Q: A tryptophan lies in a helical stretch of this site on the phytocyanin domain of Arabidopsis thaliana early nodulin-like protein 14, flanked by charged side chains and serine-rich loops.

The target is: NEVTVGGKSGDWKIPPSSSYSFTEWAQKARFKVGDFIVFRYESGKDSVLEVTKEAYNSCNTTNPLANYTDGETKVKLDRSGPFYFISGANGHCEKGQKLSLVVIS

The starting antibody Fv is: VH: QVQLVQSGAEVKKPGSSVKVSCKASGYTFTDYAMNWVRQAPGQGLEYLGIINPDIGLANYNEKFKGRVTITADKSTSTAYMELSSLRSEDTAVYYCARPAFYDNGSPESLAVWGQGTMVTVSS VL: DVVMTQSPLSLPVTLGQPASISCRSSQSVVDFFGDTLLYWFQQRPGQSPRRLIYQVSNRSSGVPDRFSGSGSGTDFTLKISRVEAEDVGVYYCMQAGTDLSTFGQGTKLEIK

Folding the sequences together gives this model.
């Protein structure tokens, strides 16, 4: 199964206010091993970084586990447990462009 | 078991400030927004504002014109609401509230409420 | 701000009869993610509010089948098919679809 980040809007971008959280939105879904999560954004102006929990918490964009810039990023959730994603665009993570999700087997 | 435990009742004079705390337990504090709502005696519910404790970003009801400040301390899993320049009409029960999450299957706004903190403003 | 207007504000009902509460928003309550974030809360005398309905029509866990929510656009309705004594209290609609949530004025349900 594929789940597009941002629900019906489908956009990976800075949320318009603190009332909107990708992490809270993601809690509505039941992610299972083998599912794909899809990020849509403008290539060249944004990115998706898969990161550790520590880098997620600090919005540290150095040394990510993976760095995607292709504009339509499809990540296979290939293990159970938590996954952490942040925007690599300057200042975007700190403004809420980040996602924590938990995959169940 | 998700719990939101608020600080005790306060009696304040007009013109002073009050700071109400809300200690969260039983869940990952930074994963969920924290909302503040009040209810004056015999009146309806009034929304004060919200904070994303992960990034520290808060939004406020414009009615309060900068008198409200909402903050969060990640290290103690505690949110705070401070209301300044108190008036008699600020007498109310103040609640913190958090959306539902994983354990009840319903990621909904304002699903877990604190016990409320009575703030009385009188001269 | 989004204004939520409830009607009626006072609702006396005979036990066993239906009740209906209207809630109208001043603008769309569809959030950033495309979800319609319209909620109904019940506040029994002396208690904190509790959620009855989330996202227009979904009953929260433990809410009896006699409660139902409906609506679209800016017009929403809470219905109680057969009012019971335990239903006494104040009912609020709330939107969370914009950057600041707002409540309706409340509807006080009483047994006449």

How do they meet?

A: Light-chain Phe33 rests against that tryptophan, target Trp25, and loops from both chains cover the surrounding surface. Numbering is sequential along each chain, not by an antibody scheme. All structures and binding effects here are computed, not measured.

Q: What happens with heavy-chain D54G and light-chain F33Y?

A: Heavy-chain Asp54 forms a salt bridge with target Lys98, while light-chain Phe33 nestles among target Gly6, Tyr20, Ser21, Phe22 and Trp25. Predicted affinity falls sharply, and no reliable pose emerges. Losing the charge pair or pushing a hydroxyl into an aromatic pocket could be responsible.

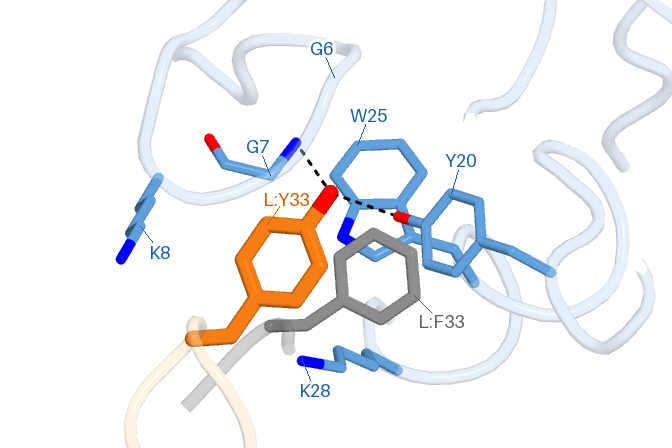
Light-chain F33Y near target Tyr20 and Trp25, with the old binder overlaid on the new pose, the old side chain gray, the new one orange and target residues blue. These views use one predicted model apiece and draw its polar contacts as dashes; the text counts only contacts that most of the models share.

Q: And heavy-chain D31K with light-chain G97Y?

A: The aspartate touches target Thr23, and the glycine backbone hydrogen-bonds to target Tyr20. Computed binding goes far down. Without a dependable pose, charge reversal and crowding at the glycine are only possible explanations.

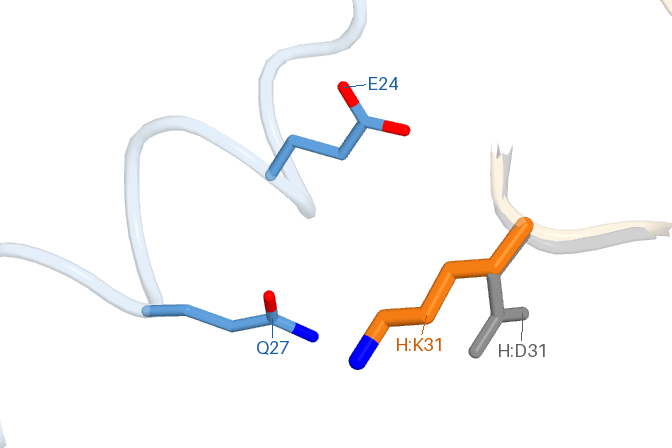
Heavy-chain D31K near target Glu24 and Gln27, with the old binder overlaid.

Q: What about light-chain G34S alone?

A: The glycine grazes target Lys8. Predicted affinity holds steady. The serine hydrogen-bonds to target Ser9, but light-chain Phe32 and Phe33 lose backbone bonds to that same loop, so gains and losses may cancel.

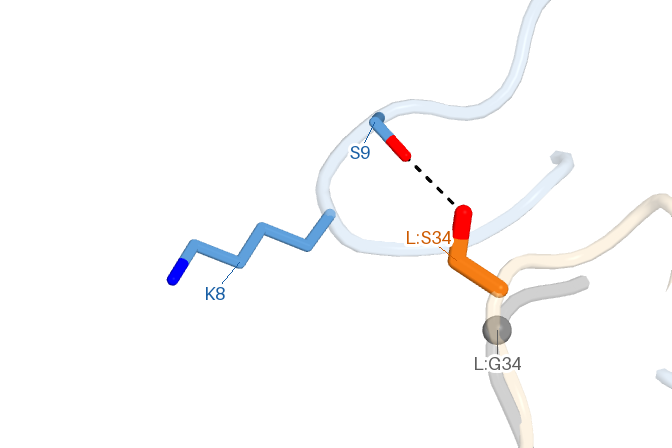
Light-chain G34S beside target Lys8 and Ser9.

Q: How do heavy-chain D54L and P99L fare with light-chain F33Y?

A: The aspartate pairs with target Lys98, the proline brushes target Glu24, and the phenylalanine fills the aromatic pocket. This mutant is predicted to impair binding. Heavy-chain Leu54 meets target Glu94 and Gly96, and heavy-chain Leu99 has no stable contact. The tyrosine touches target Gly6, Ser9 and Tyr20 but no longer packs against Phe22 or Trp25. Poorer pocket filling and the missing salt bridge are plausible costs.

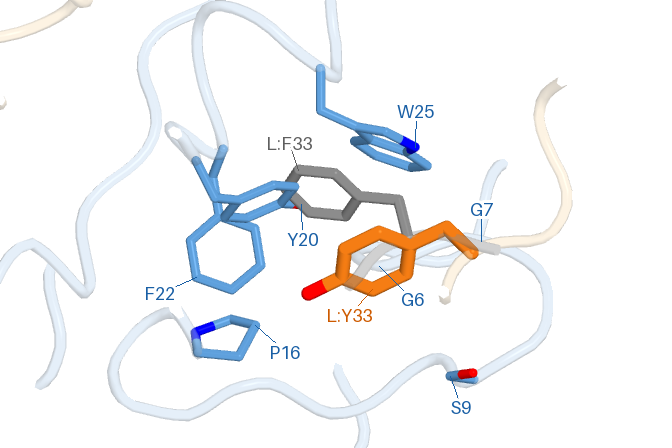
Light-chain F33Y with target Gly6, Ser9, Tyr20, Phe22 and Trp25.

Q: Suppose heavy-chain D54L comes with L57N and P107E?

A: The original residues touch target Lys98, Ser18 and Lys28, respectively. Predicted affinity falls. The asparagine hydrogen-bonds to target Ser18, but the new leucine only skims the surface and the glutamate finds no partner. The lost salt bridge is again a suspect.

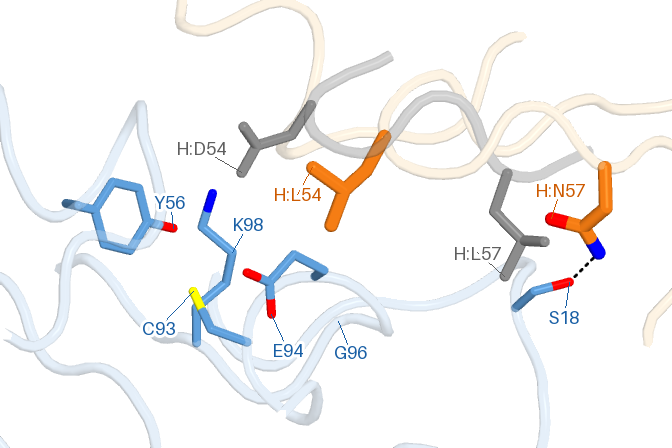
Heavy-chain D54L and L57N with target Ser18, Tyr56 and Lys98.

Q: What of light-chain D31V and F33L?

A: Both original residues touch target Tyr20, the phenylalanine from within the pocket. The pair is expected to reduce affinity greatly, and the pose is uncertain. Leucine may be a poor substitute for a flat ring, though the valine could contribute.

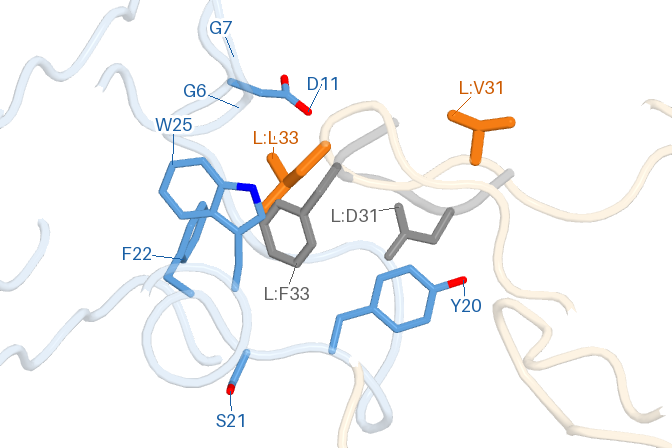
Light-chain F33L and D31V with target Tyr20, Phe22 and Trp25.

Q: And heavy-chain Y32F with A33S?

A: The tyrosine lies against target Glu24 and Gln27, hydrogen-bonding to the latter, and the alanine backbone bonds to Glu24. Predicted affinity rises, so this mutant replaces the starting design as the incumbent. Phenylalanine keeps the packing, while serine adds a side-chain hydrogen bond to target Glu24. A hydroxyl suits that carboxylate and may explain the gain, but neither substitution is isolated.

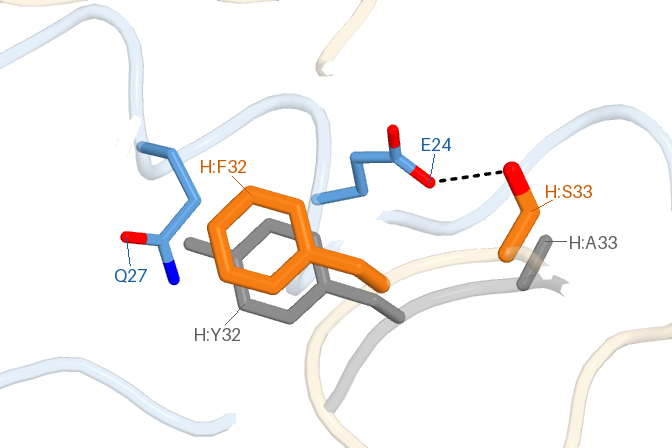
Heavy-chain Y32F and A33S beside target Glu24 and Gln27.

Q: From there, what do heavy-chain F32Y, P53T and N104P do?

A: The phenylalanine touches target Glu24 and Gln27, the proline has no stable contact, and the asparagine meets target Gln27, Lys28 and Arg30. Computed binding stays level. Tyrosine regains its bond to target Gln27, threonine finds no partner, and the new proline retains only target Lys28. These effects may offset each other.

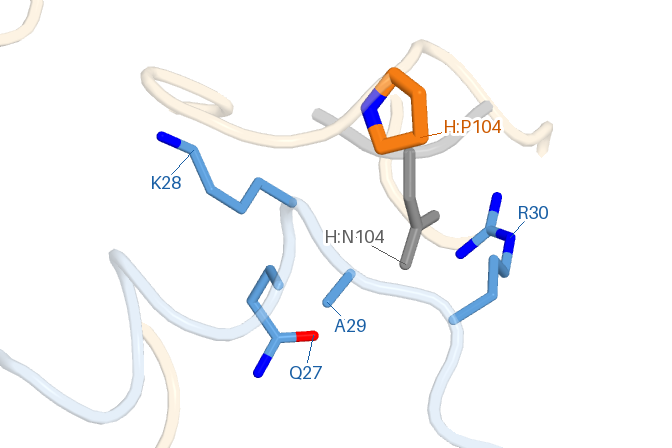
Heavy-chain N104P with target Gln27, Lys28 and Arg30.

Q: What about light-chain D31G, S60D and T98S?

A: The aspartate leans on target Tyr20, the serine has no stable contact, and the threonine grazes target Ser19 and Tyr20. Predicted affinity is essentially unchanged. Light-chain Gly31 and Ser98 only brush target Tyr20, but a new salt bridge from light-chain Asp35 to target Lys8 may compensate.

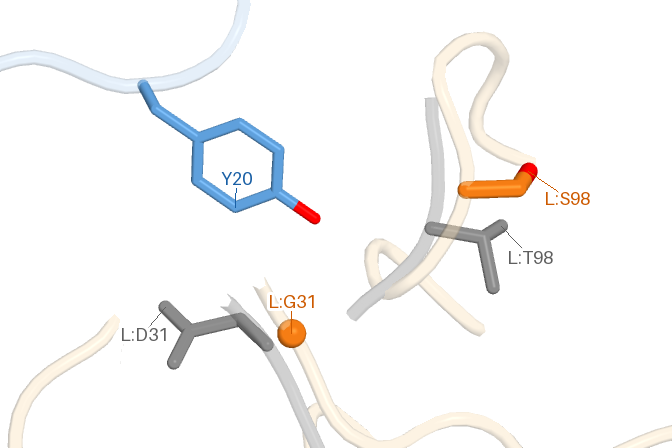
Light-chain D31G and T98S near target Tyr20.

Q: And heavy-chain N104G with light-chain F33Y?

A: The asparagine bonds to the target Gln27 backbone, and the phenylalanine occupies the pocket. These substitutions are predicted to impair binding severely. The pose shifts: glycine loses contact, tyrosine lies against target Val3, Trp25 and Ala29, and heavy-chain Ser33 loses its backbone bond to target Glu24. The pocket may tolerate the added hydroxyl poorly.

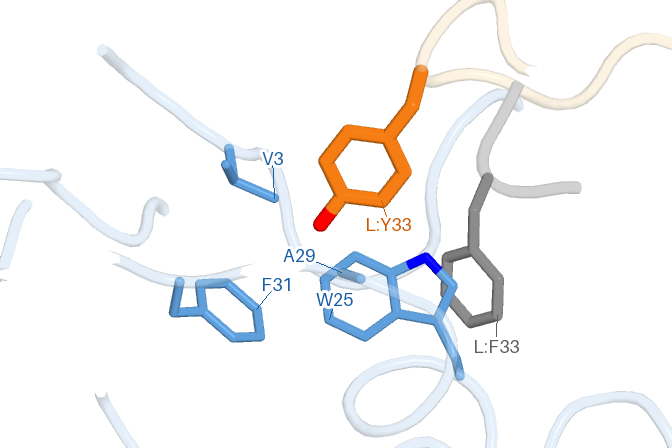
Light-chain F33Y near target Val3, Trp25 and Ala29, with the old binder overlaid.

Q: What does heavy-chain S106E do?

A: The serine just reaches target Arg30. Computed binding goes down. Glutamate makes no lasting contact despite the nearby positive charge, and heavy-chain Tyr102 loses its packing against target Glu24 and Trp25, suggesting a disturbed loop.

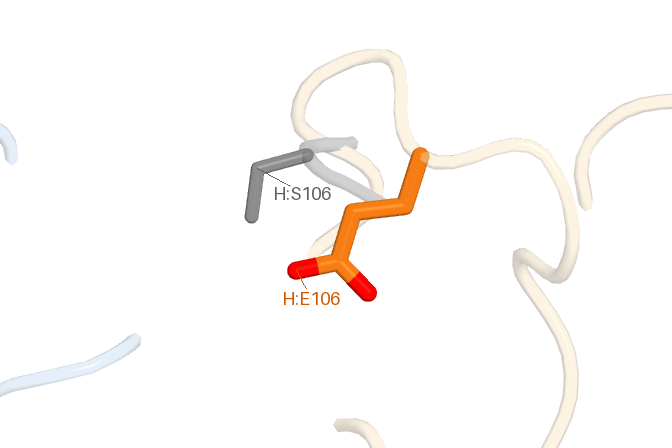
Heavy-chain S106E with the old binder overlaid and no target residue close enough to draw.

Q: How about just light-chain D31G and S60D?

A: Of the original residues, only the aspartate holds a contact, with target Tyr20. Predicted affinity falls. Glycine scarcely reaches that ring, and heavy-chain Phe32 and Tyr102 lose packing against target Glu24. Since this pair is neutral alongside light-chain T98S, that serine appears to compensate.

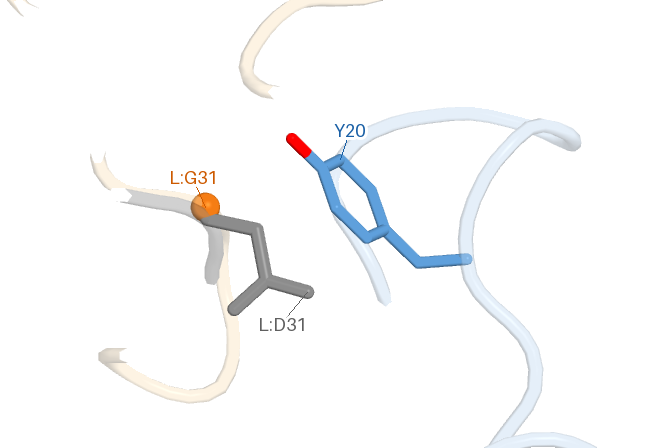
Light-chain D31G near target Tyr20.

Q: And heavy-chain L110Q with light-chain D31G and T98S?

A: The leucine has no stable contact, the aspartate touches target Tyr20, and the threonine skims target Ser19 and Tyr20. This mutant is expected to enhance affinity and becomes the incumbent. The new residues make little or no contact, but the light-chain Phe32 backbone gains a bond to target Tyr20 and light-chain Asp99 meets target Ser17. The benefit may be indirect, and no single substitution can claim it.

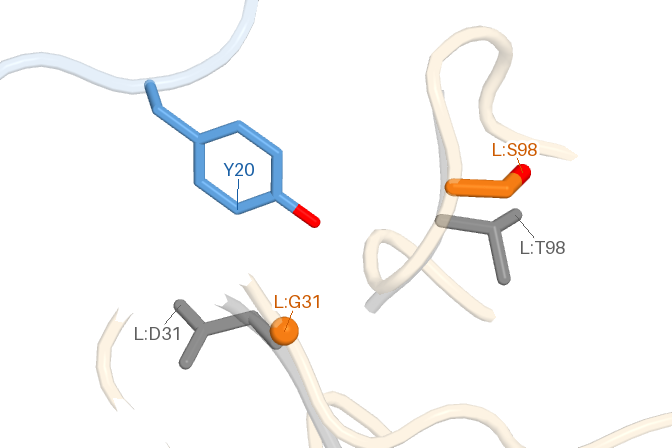
Light-chain T98S and D31G beside target Tyr20.

Q: What follows from heavy-chain N52Q and N104E?

A: Heavy-chain Asn52 grazes target Ser18, Tyr20 and Ser21, while heavy-chain Asn104 meets target Gln27 and Lys28. Computed binding is much the same. Glutamine bonds to the target backbone at Ser18 and Tyr20, and glutamate does so at Lys28 and Ala29. Losses elsewhere, including the bond from heavy-chain Asp54 to target Tyr56, may balance these gains.

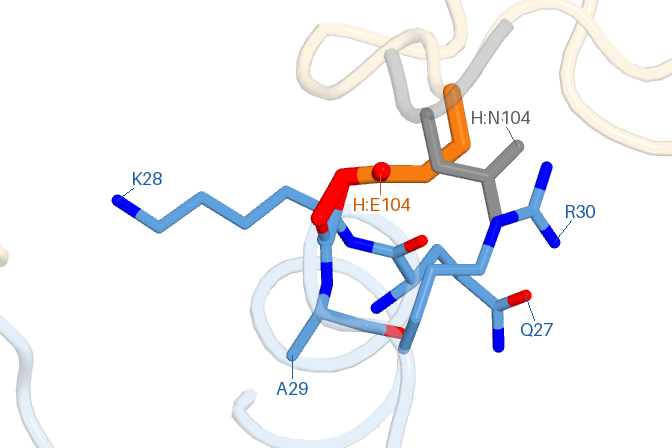
Heavy-chain N104E with target Gln27, Lys28, Ala29 and Arg30.

Q: And light-chain S60D by itself?

A: The serine has no lasting target contact. Predicted affinity stays put. Aspartate finds no partner either, which points to light-chain D31G as the likelier cost in their earlier pairing.

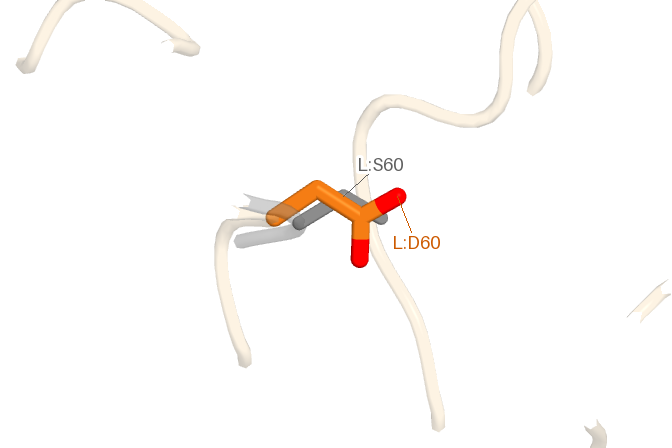
Light-chain S60D, with no target residue close enough to draw.

Q: What about heavy-chain P99L by itself?

A: In the incumbent, this proline holds no stable target contact. The substitution is predicted to improve binding and is carried forward. Leucine holds none either, and heavy-chain Asn104 gains packing against target Arg30 while light-chain Phe32 loses some contacts. The contacts do not clearly explain the result; replacing a rigid proline might let the loop settle better.

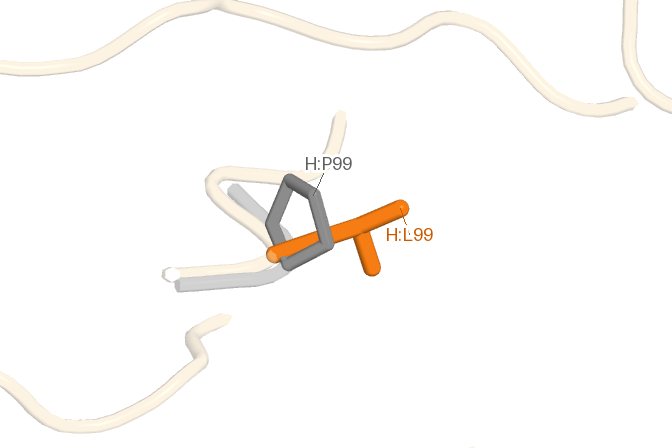
Heavy-chain P99L, with no target residue within drawing range.

Q: How do heavy-chain N104G and light-chain S98E fare?

A: The asparagine meets target Gln27, Lys28 and Arg30, and the serine brushes target Tyr20. There is no clear change in computed binding. Both replacements make only glancing contact, but a new backbone bond between heavy-chain Tyr102 and target Lys28 may cover the loss. This tolerance makes light-chain F33Y the likelier culprit in its earlier pairing with heavy-chain N104G.

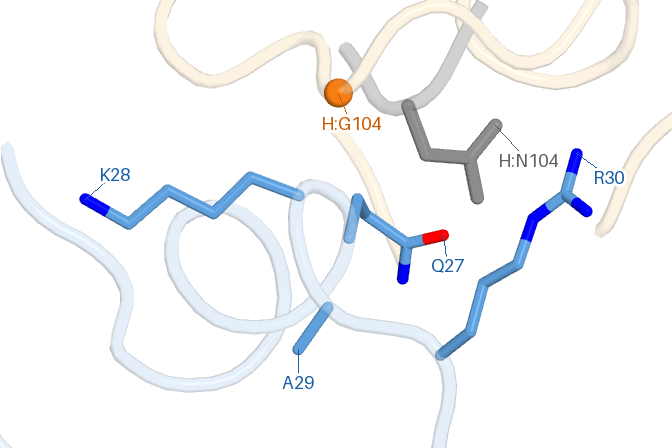
Heavy-chain N104G near target Gln27, Lys28 and Arg30.

Q: And heavy-chain F101Y and G105E with light-chain D35Y?

A: The phenylalanine backbone bonds to target Glu24, the glycine grazes target Arg30, and the aspartate forms a salt bridge with target Lys28. Predicted affinity remains about level. Heavy-chain Tyr101 keeps the backbone bond, and the glutamate has no steady partner. Light-chain Tyr35 lies against target Gly7, Lys8, Trp25 and Lys28 and hydrogen-bonds to the tryptophan, perhaps making up for the salt bridge.

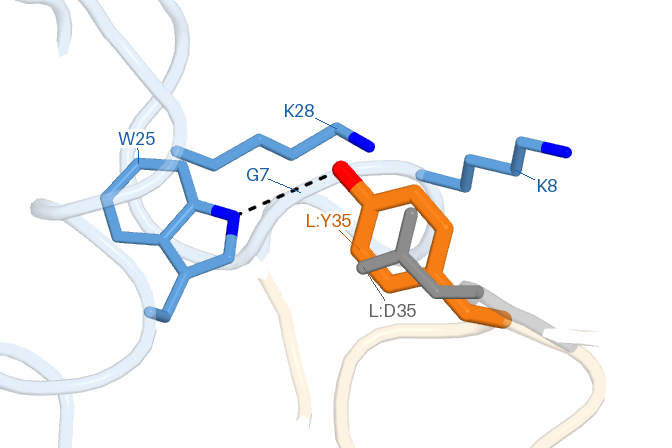
Light-chain D35Y with target Gly7, Lys8, Trp25 and Lys28.

Q: What about heavy-chain I50T, L57Y and N59E?

A: The isoleucine touches target Ser19, and the others bond through their backbones to target Ser18. Computed binding holds about even. Threonine hardly reaches target Ser19, but tyrosine and glutamate both hydrogen-bond to Ser18, which may be enough to preserve the fit.

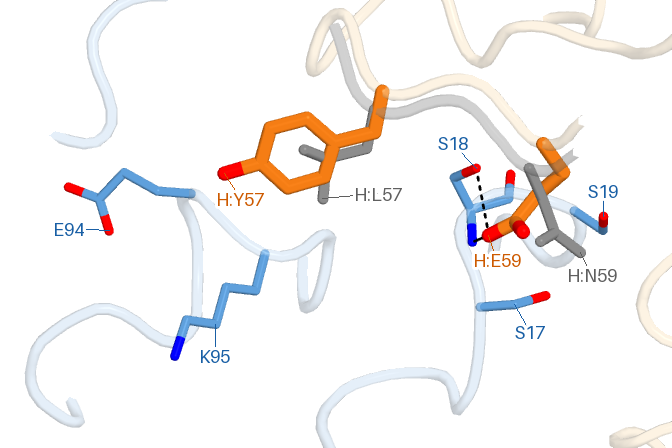
Heavy-chain N59E and L57Y near target Ser17, Ser18 and Ser19.

Q: Which design comes out best overall?

A: The incumbent, carrying heavy-chain Y32F, A33S, P99L and L110Q with light-chain D31G and T98S. Its predicted affinity is far above the starting design's, and its interface is modelled with confidence.

Its sequence is: VH: QVQLVQSGAEVKKPGSSVKVSCKASGYTFTDFSMNWVRQAPGQGLEYLGIINPDIGLANYNEKFKGRVTITADKSTSTAYMELSSLRSEDTAVYYCARLAFYDNGSPESQAVWGQGTMVTVSS VL: DVVMTQSPLSLPVTLGQPASISCRSSQSVVGFFGDTLLYWFQQRPGQSPRRLIYQVSNRSSGVPDRFSGSGSGTDFTLKISRVEAEDVGVYYCMQAGSDLSTFGQGTKLEIK

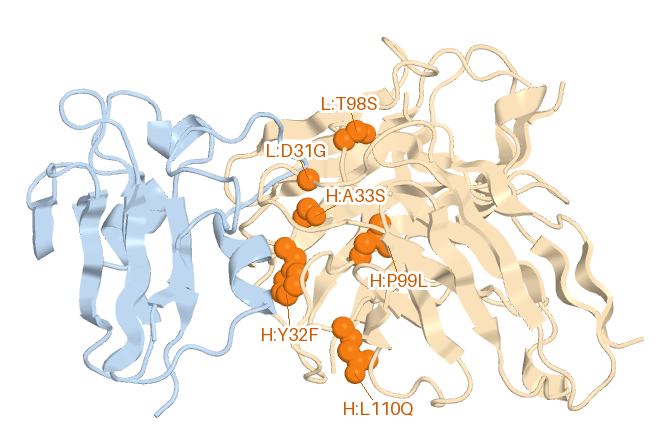
The whole final complex, with the target pale blue, the binder pale orange and side chains that differ from the start as orange spheres.

Q: So what does this target want from a binder?

A: The predictions favor phenylalanine at light-chain 33, in the pocket lined by target Tyr20, Phe22 and Trp25, with light-chain Phe32 against target Pro15 and Pro16. They favor an aromatic ring at heavy-chain 32 and a small hydrogen-bond donor at heavy-chain 33 for target Glu24, plus aspartate at heavy-chain 54 for target Lys98 and Tyr56. Heavy-chain Tyr102 covers the helix, and backbone hydrogen bonds hold target Ser18 through Tyr20. Leucine at heavy-chain 99 and, apparently, serine at light-chain 98 help with little or no direct contact, while heavy-chain 104 accepts varied side chains.

The predictions disfavor glutamate at heavy-chain 106. They also disfavor mutants that replace light-chain Phe33 or heavy-chain Asp54, or combine heavy-chain D31K with light-chain G97Y, although none of those substitutions appears alone. Extra hydrogen bonds often leave predicted affinity unchanged when existing contacts are given up in exchange.